Scientist: The target is human UPF0696 protein C11orf68: EDGFTAEHLAAEAMAADMDPWLVFDARTTPATELDAWLAKYPPSQVTRYGDPGSPNSEPVGWIAVYGQGYSPNSGDVQGLQAAWEALQTSGRPITPGTLRQLAITHHVLSGKWLMHLAPGFKLDHAWAGIARAVVEGQLQVAKVSPRAKEGGRQVICVYTDDFTDRLGVLEADSAIRAAGIKCLLTYKPDVYTYLGIYRANRWHLCPTLYESRFQLGGSARGSRVLDRANNVELT

The starting design is an 80-residue minibinder: SETIEVTVTEETSPEEVAEEIVKALEEGAEKVRLTAYGREALERALEAIVIVAKRLGYRITVTIEKEDGKTIYTISLEKE

Backbone model:
């Protein structure tokens, strides 16, 4: 409907990151307070800019829950970005392996499972399940976008600390499924986000490393996970 | 219906295991089961599986099962 560009999407992401966040921080807040917080700030009701009748009167960029073990460390993002610019002028090939090595070298290893849900009970229920999993220690950090004025789907991001740790990523998928989530999940390393590499990019890189589909009665954890880079399906 | 069993430890070479798996599948094995004891062994087993997938050139399906402190992998061939 509207013609978003990669530059427009990046600017909107930066604005949300810079606006205030609504945070439940398990490191400083007792777990017994979580249910009241979730009831006060359901993501389907928290508005991006503080609309009348919403629980927030001011802009909200993100709603987040930090687990007991959360340690904020984005790595050397500035060095990563500088090395990326140098690489682009070097004539060397740009491949998924190149991005992986840059991320390792600069310690920008975080990534996230993403799910998109329409505003309403399903979104609020999914977020509540994820938030509880974070506070209980099965997940480390999650955030959900607030409701946009024009409507549309909202996103829940569930972070892992190292996208090169395949088992850690799979364990996060299992924890999400144990929280009752049945929708499609996709996994994107933060290195692609920091470098502004989205699905339509000139290097034909695929920022989505894994896809997870719910599967009842499977042998593992109730999901089928496709590793897109290596064409391996884990069940 | 033959199942080939391979034990993976934290000292196992993923490359050598991958060669063993590829050879077994080329010789007609229907399943390969890797037994890994502990998380580091599991990581080596997954690395071997990735090498196998790249060598074979088609999608493989891996089932991960945990059994009293060890992980059992069943490698199934699945064409796209």
């Amino acid at each position: 409907e509207d013609g978003f560009t990669a530059e427009h999407l990046a600017a909107e992401a930066m604005a949300a990151d810079m606006d205030p966040w609504l945070v439940f921080d398990a490191r400083t807040t007792p777990a017994t307070e979580l249910d009241a917080w979730l009831a006060k700030y359901p993501p389907s009701q928290v508005t991006r800019y503080g609309d009348p009748g919403s629980p927030n009167s001011e802009p909200v960029g993100w709603i987040a829950v930090y687990g007991q073990g959360y340690s904020p460390n984005s790595g050397d993002v500035q060095g990563l970005q500088a090395a990326w610019e140098a690489l682009q002028t070097s004539g060397r090939p740009i491949t998924p392996g190149t991005l992986r090595q840059l991320a390792i070298t600069h310690h920008v290893l975080s990534g996230k499972w993403l799910m998109h849900l329409a505003p309403g009970f399903k979104l609020d229920h999914a977020w509540a399940g994820i938030a509880r999993a974070v506070v209980e220690g099965q997940l480390q950090v999650a955030k959900v976008s607030p409701r946009a004025k024009e409507g549309g789907r909202q996103v829940i991001c569930v972070y892992t600390d190292d996208f090169t740790d395949r088992l850690g990523v799979l364990e996060a998928d299992s924890a999400i499924r144990a929280a009752g989530i049945k929708c499609l999940l996709t996994y994107k390393p933060d290195v692609y986000t920091y470098l502004g590499i989205y699905r339509a990019n000139r290097w034909h890189l695929c920022p989505t490393l894994y896809e997870s589909r719910f599967q009842l009665g499977g042998s593992a954890r109730g999901s089928r996970v496709l590793d897109r880079a290596n064409n391996v399906e884990l069940t | 219906s033959e199942t080939i069993e391979v034990t993976v430890t934290e000292e196992t070479s993923p490359e050598e295991v991958a060669e063993e798996i590829v050879k077994a599948l080329e010789e007609g094995a229907e399943k390969v089961r890797l037994t890994a004891y502990g998380r580091e062994a599991l990581e080596r087993a997954l690395e071997a599986i990735v090498i196998v997938a790249k060598r074979l050139g088609y999608r493989i399906t891996v089932t991960i099962e945990k059994e009293d402190g060890k992980t059992i992998y069943t490698i199934s061939l699945e064409k796209e």

How does it sit on the target?

Colleague: It has no reliable placement. Every structure and binding outcome here is computed rather than measured.

Scientist: Does mutating the binder's leucine 46 to glutamine, arginine 59 to threonine and isoleucine 64 to methionine make it stickier?

Colleague: No, predicted binding is equally poor. These changes to helix 2, a loop and strand 3 leave the placement uncertain, so the start remains the incumbent, our best so far.

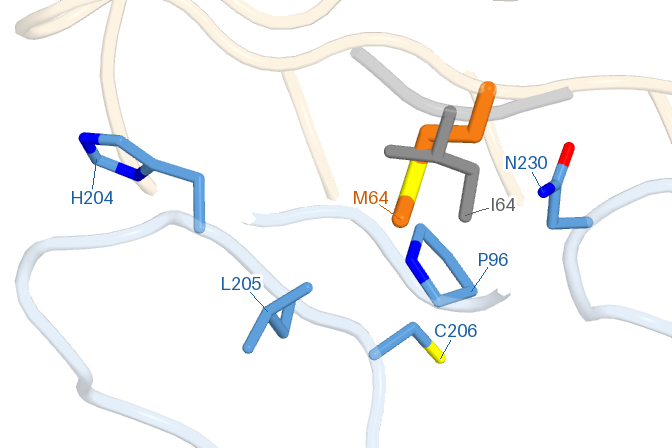
Isoleucine 64 to methionine, with the old binder overlaid on the new pose, shows the old side chain in gray, the new in orange, and target residues including Pro96, His204 and Leu205 in blue. The close-ups each come from a single predicted structure, whose polar contacts are dashed; the description keeps to bonds found in a majority of the models.

Scientist: Is leucine 42 to isoleucine, valine 50 to isoleucine and tyrosine 73 to isoleucine better, worse or a tie?

Colleague: A predicted tie. Reshaping hydrophobic side chains in helix 2 and removing a ring from strand 4 yields no dependable interface.

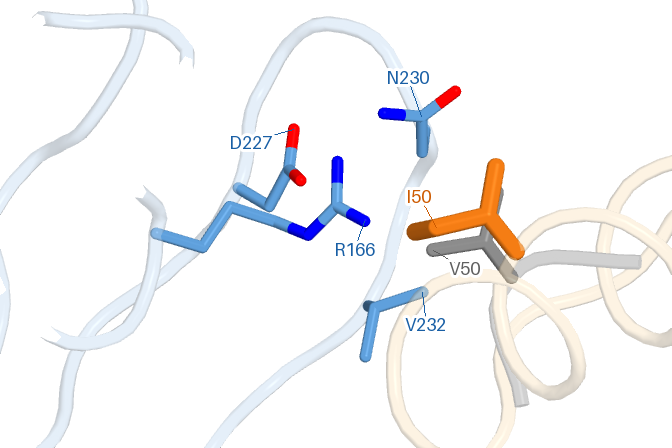
Valine 50 to isoleucine appears with target Arg166, Asp227, Asn230 and Val232.

Scientist: How does alanine 53 to asparagine, arginine 59 to glutamine and valine 62 to phenylalanine compare with the incumbent?

Colleague: It is expected to do just as poorly. With changes in helix 2, the loop and strand 3, there are still no trustworthy contacts to interpret.

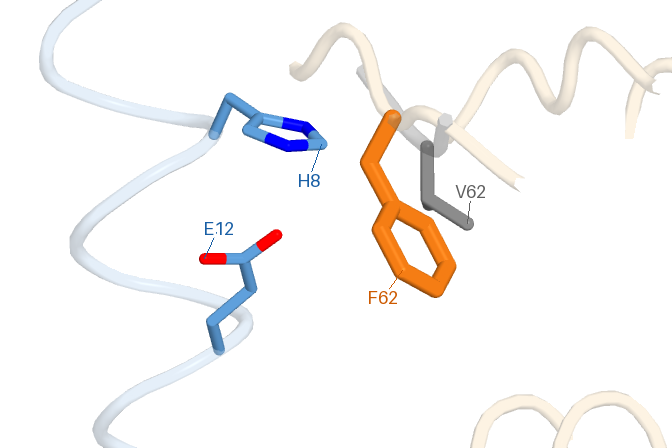
Valine 62 to phenylalanine appears with target His8 and Glu12, the old binder overlaid on the new pose.

Scientist: Do leucine 42 to isoleucine, leucine 46 to methionine and valine 50 to leucine, all in helix 2, damage binding?

Colleague: They don't; predicted binding improves greatly, making this variant the incumbent. The binder now settles with Met46 against target Arg166 and Leu50 against target Asn230, while its Ile42 makes no consistent contact. Flexible methionine may fit along arginine's hydrocarbon stem, but no single mutation can take the credit.

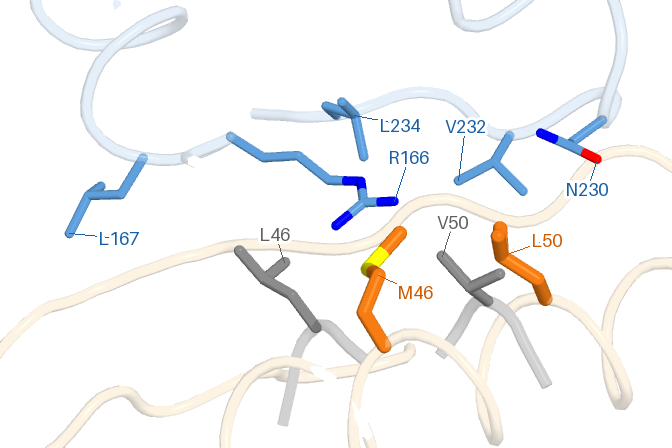
Valine 50 to leucine and leucine 46 to methionine appear with target Arg166, Leu167, Asn230, Val232 and Leu234.

Scientist: Methionine 46 to leucine with leucine 50 to isoleucine: keep or toss?

Colleague: Toss; modelled binding is far worse. The positions still meet target Arg166 and Asn230, so the partners alone don't explain it. Branching closer to the backbone may spoil the fit at either position.

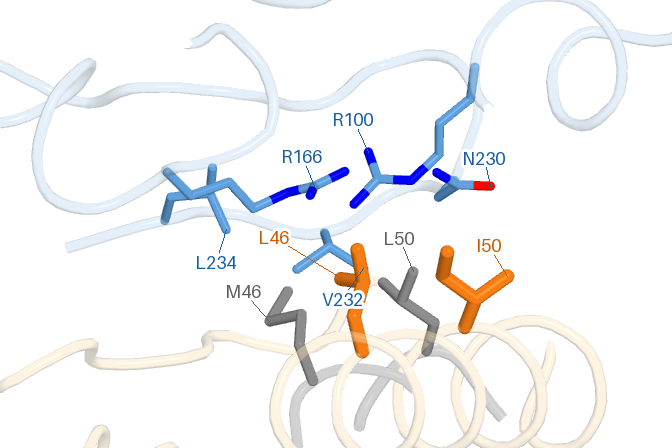
Leucine 50 to isoleucine and methionine 46 to leucine appear with target Arg100, Arg166, Asn230, Val232 and Leu234.

Scientist: Does that same pair, plus threonine 71 to valine in strand 4, help or hurt?

Colleague: It hurts badly in the prediction. The binder loses its defined placement. Its Thr71 has no stable target contact in the incumbent, and valine there fails to rescue the pair.

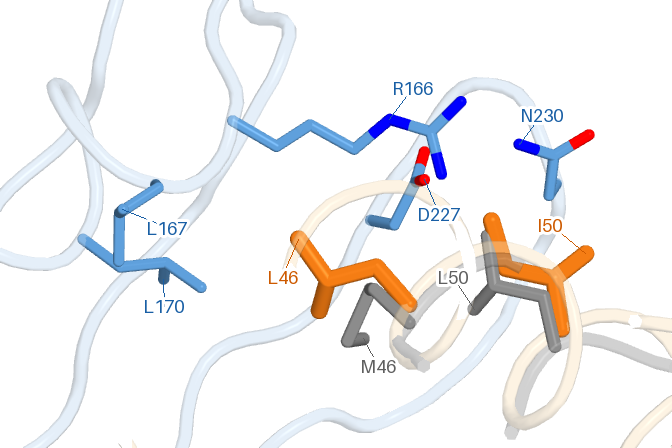
Leucine 50 to isoleucine and methionine 46 to leucine appear with target residues including Arg166 and Asn230, the old binder overlaid on the new pose.

Scientist: Do arginine 59 to histidine, isoleucine 60 to tyrosine and threonine 61 to lysine make the incumbent stickier?

Colleague: No, it is predicted to be far less sticky. In the incumbent, loop residue Arg59 lies against target Leu226 and hydrogen-bonds to target Asn231. On binder strand 3, Ile60 rests on target Val232 and pairs backbones with target Glu233, while Thr61 grazes target Glu233 and Thr235. The variant has no settled position, perhaps because that strand pairing is disturbed.

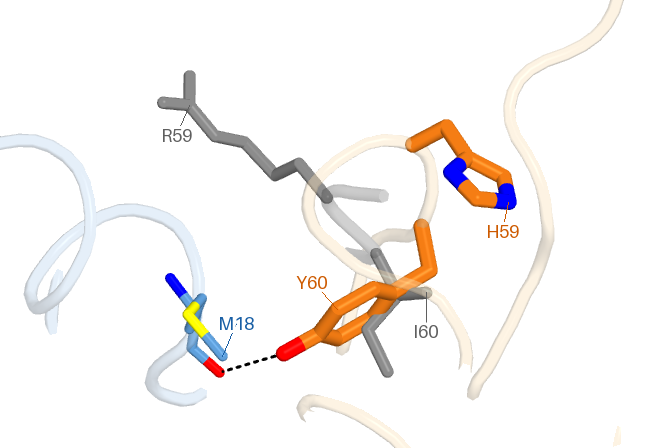
Isoleucine 60 to tyrosine and arginine 59 to histidine appear with target Met18, the old binder overlaid on the new pose.

Scientist: Better, worse or a tie: methionine 46 to tryptophan, leucine 50 to isoleucine, isoleucine 51 to tryptophan and valine 52 to alanine?

Colleague: Far better, as computed, and all four helix 2 mutations enter the incumbent. Trp46 keeps the contact with target Arg166 and also reaches target Leu234, while Ile50 stays against target Asn230. Binder positions 51 and 52 have no lasting target contact before or after. Elsewhere, binder Glu43 gains contact with target Thr164, binder Ile64 meets target Arg166, and binder Glu47 forms a salt bridge with target Arg100.

Tryptophan's broad ring suits both arginine and leucine, so it plausibly contributes, though its effect isn't isolated. Isoleucine at 50, also present in poor variants, is evidently acceptable in this company.

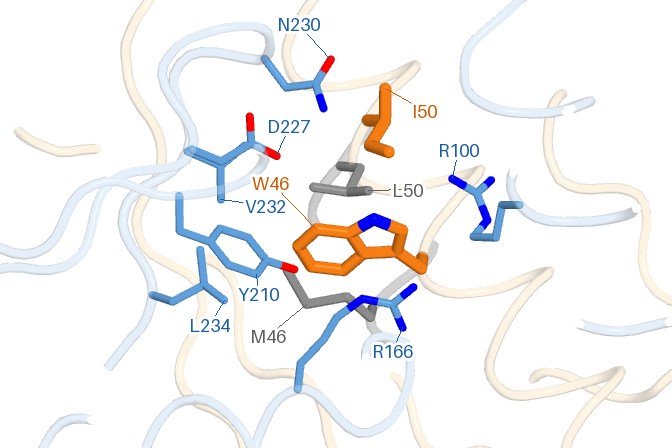
Methionine 46 to tryptophan and leucine 50 to isoleucine appear with target residues including Arg166, Asn230 and Leu234.

Scientist: How do threonine 61 to valine and glutamate 65 to arginine, both in strand 3, fare against this incumbent?

Colleague: They are expected to underperform it by a wide margin. Val61 rests against target Thr235, which threonine only grazes, and Arg65 brushes target Leu167, where glutamate has no regular partner. The salt bridge from binder Glu47 to target Arg100 disappears, and binder Arg39 comes close to that same arginine. Among other shifts, these suggest a less favorable arrangement of charges.

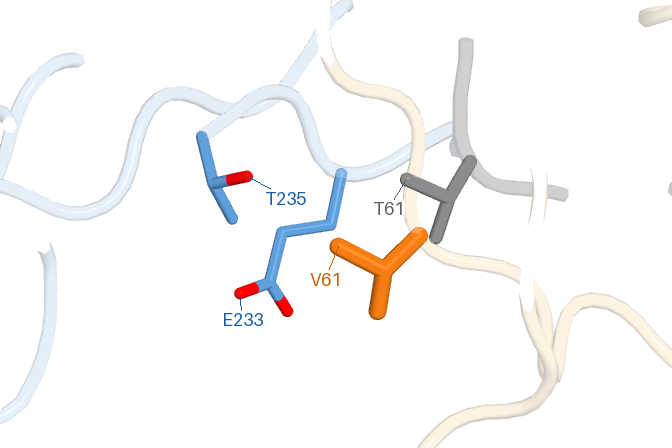
Threonine 61 to valine appears with target Glu233 and Thr235.

Scientist: Does threonine 61 to valine alone damage binding?

Colleague: It doesn't; predicted binding improves slightly, and Val61 joins the incumbent. Either side chain only skims target Glu233 and Thr235, so the contacts don't explain the gain, though valine's preference for strands might. This points to Arg65, alone or combined with Val61, as the previous variant's problem.

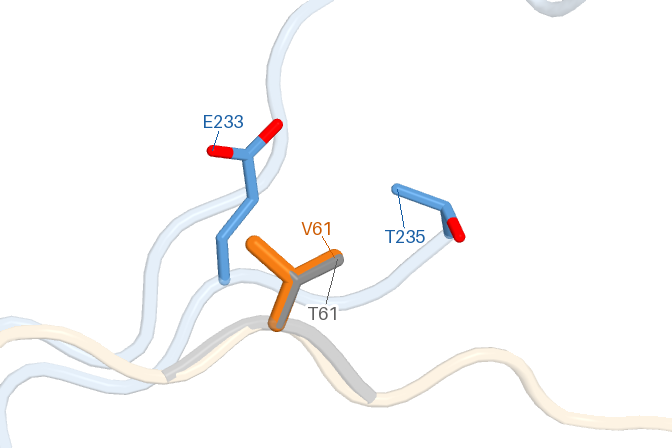
Threonine 61 to valine appears beside target Glu233 and Thr235.

Scientist: Glycine 38 to serine, tryptophan 51 to isoleucine and valine 61 to threonine: keep or toss?

Colleague: Either; modelled binding is about the same, so the incumbent stays. Binder loop position 38 and helix position 51 have no firm target contact either way, and position 61 keeps its light touch.

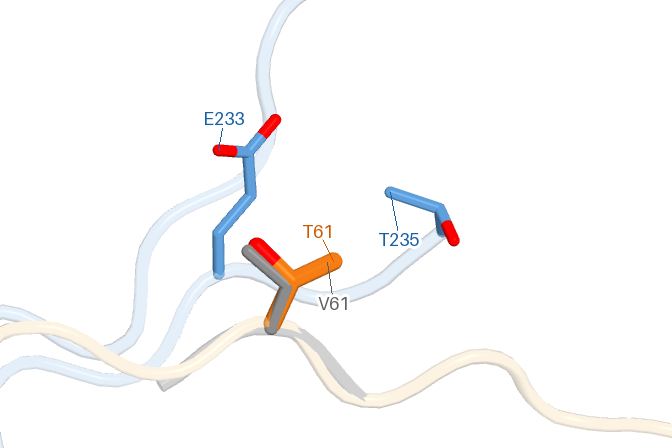
Valine 61 to threonine appears with target Glu233 and Thr235.

Scientist: Does lysine 66 to arginine, in strand 3, help or hurt?

Colleague: Neither, by prediction, so lysine stays. It just brushes target Leu167, whereas arginine lies against it and forms a salt bridge with target Asp165. The cost of taking those charges out of water may cancel the benefit.

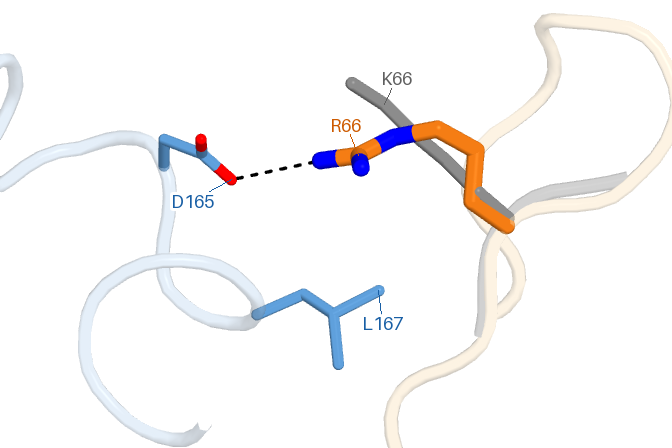
Lysine 66 to arginine appears with target Asp165 and Leu167.

Scientist: Does tryptophan 51 to isoleucine alone make the binder stickier?

Colleague: No, the prediction is that it's probably less sticky, so tryptophan stays. Neither residue consistently touches the target, leaving the result unexplained by contacts.

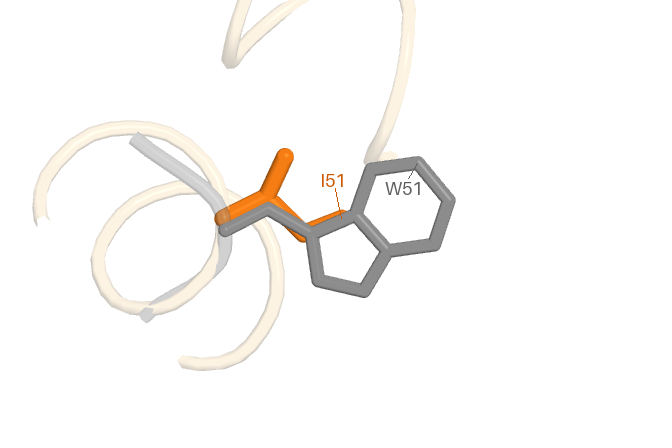
Tryptophan 51 to isoleucine appears with no target residue near enough to draw.

Scientist: Is glutamate 2 to lysine with lysine 54 to histidine better, worse or a tie?

Colleague: A computed tie, and neither is carried forward. Binder loop position 2 remains uninvolved. In helix 2, His54 gains a hydrogen bond to target Asn230 where lysine has no steady partner, but it may merely replace a bond to water.

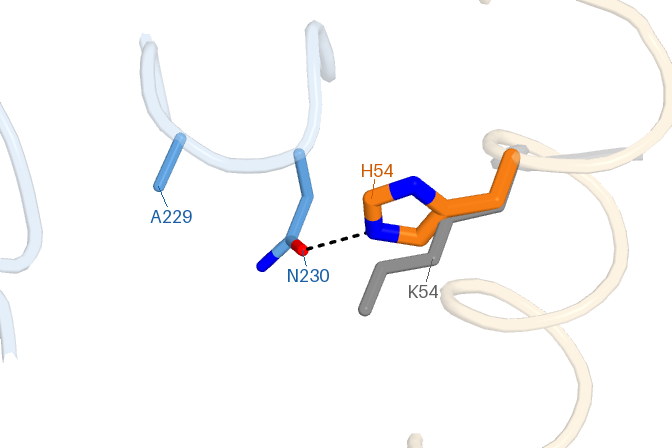
Lysine 54 to histidine appears with target Ala229 and Asn230.

Scientist: How does tryptophan 51 to isoleucine with valine 61 to threonine compare?

Colleague: It is expected to roughly match the incumbent, which stays. Binder position 51 still lacks a partner, and 61 still grazes target Glu233 and Thr235. Each mutation alone looks unfavorable, so the tie cautions against making much of either preference.

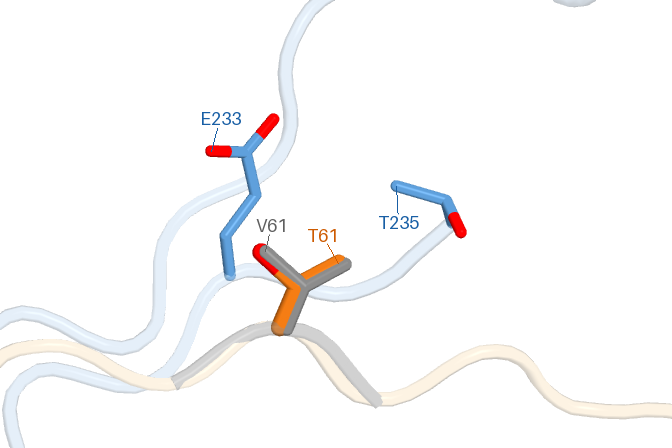
Valine 61 to threonine appears beside target Glu233 and Thr235.

Scientist: Which design is best overall?

Colleague: The incumbent that gains valine 61 as a single mutation: SETIEVTVTEETSPEEVAEEIVKALEEGAEKVRLTAYGREAIERAWEAIIWAAKRLGYRIVVTIEKEDGKTIYTISLEKE

Relative to the start, it carries leucine 42 to isoleucine, leucine 46 to tryptophan, valine 50 to isoleucine, isoleucine 51 to tryptophan, valine 52 to alanine and threonine 61 to valine. Its predicted binding is far better, with a confidently modelled interface.

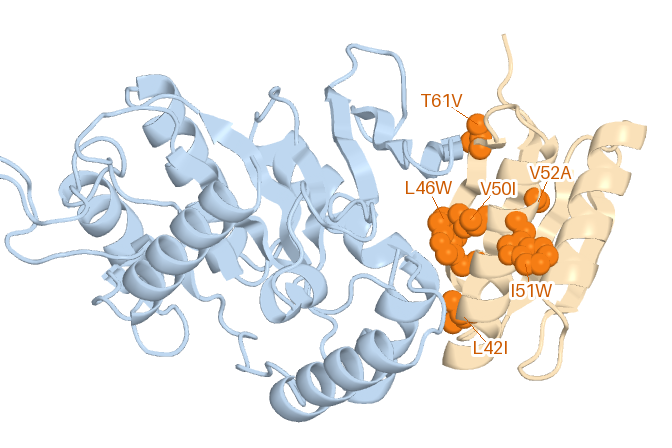
The whole final complex shows the target in pale blue and the binder in pale orange, with side chains that differ from the start as orange spheres.

Scientist: So what does this target want from a binder?

Colleague: The predictions favor a paired strand beside a well-packed helix. Binder Ile60, Val62 and Ile64 make backbone hydrogen bonds along target Asn231, Glu233 and Thr235, while their branched hydrophobic side chains cover target Val232, Leu234 and Leu167. Binder Arg59 adds a long side chain that hydrogen-bonds to target Asn231.

On the helix, the favored combination has a large aromatic at 46, against target Arg166 and Leu234, and an aliphatic residue at 50, against target Asn230. Complementary charges surround these, though none is tested alone: binder Arg39 with target Asp162, binder Glu43 with target Arg100 and Arg166, and binder Glu78 with target Arg224.

In the binder, the predictions argue against pairing Leu46 with Ile50, putting histidine, tyrosine and lysine together at 59 to 61, or combining Arg65 with Val61. Extra polar contacts from positions 54 and 66 bring no clear predicted gain.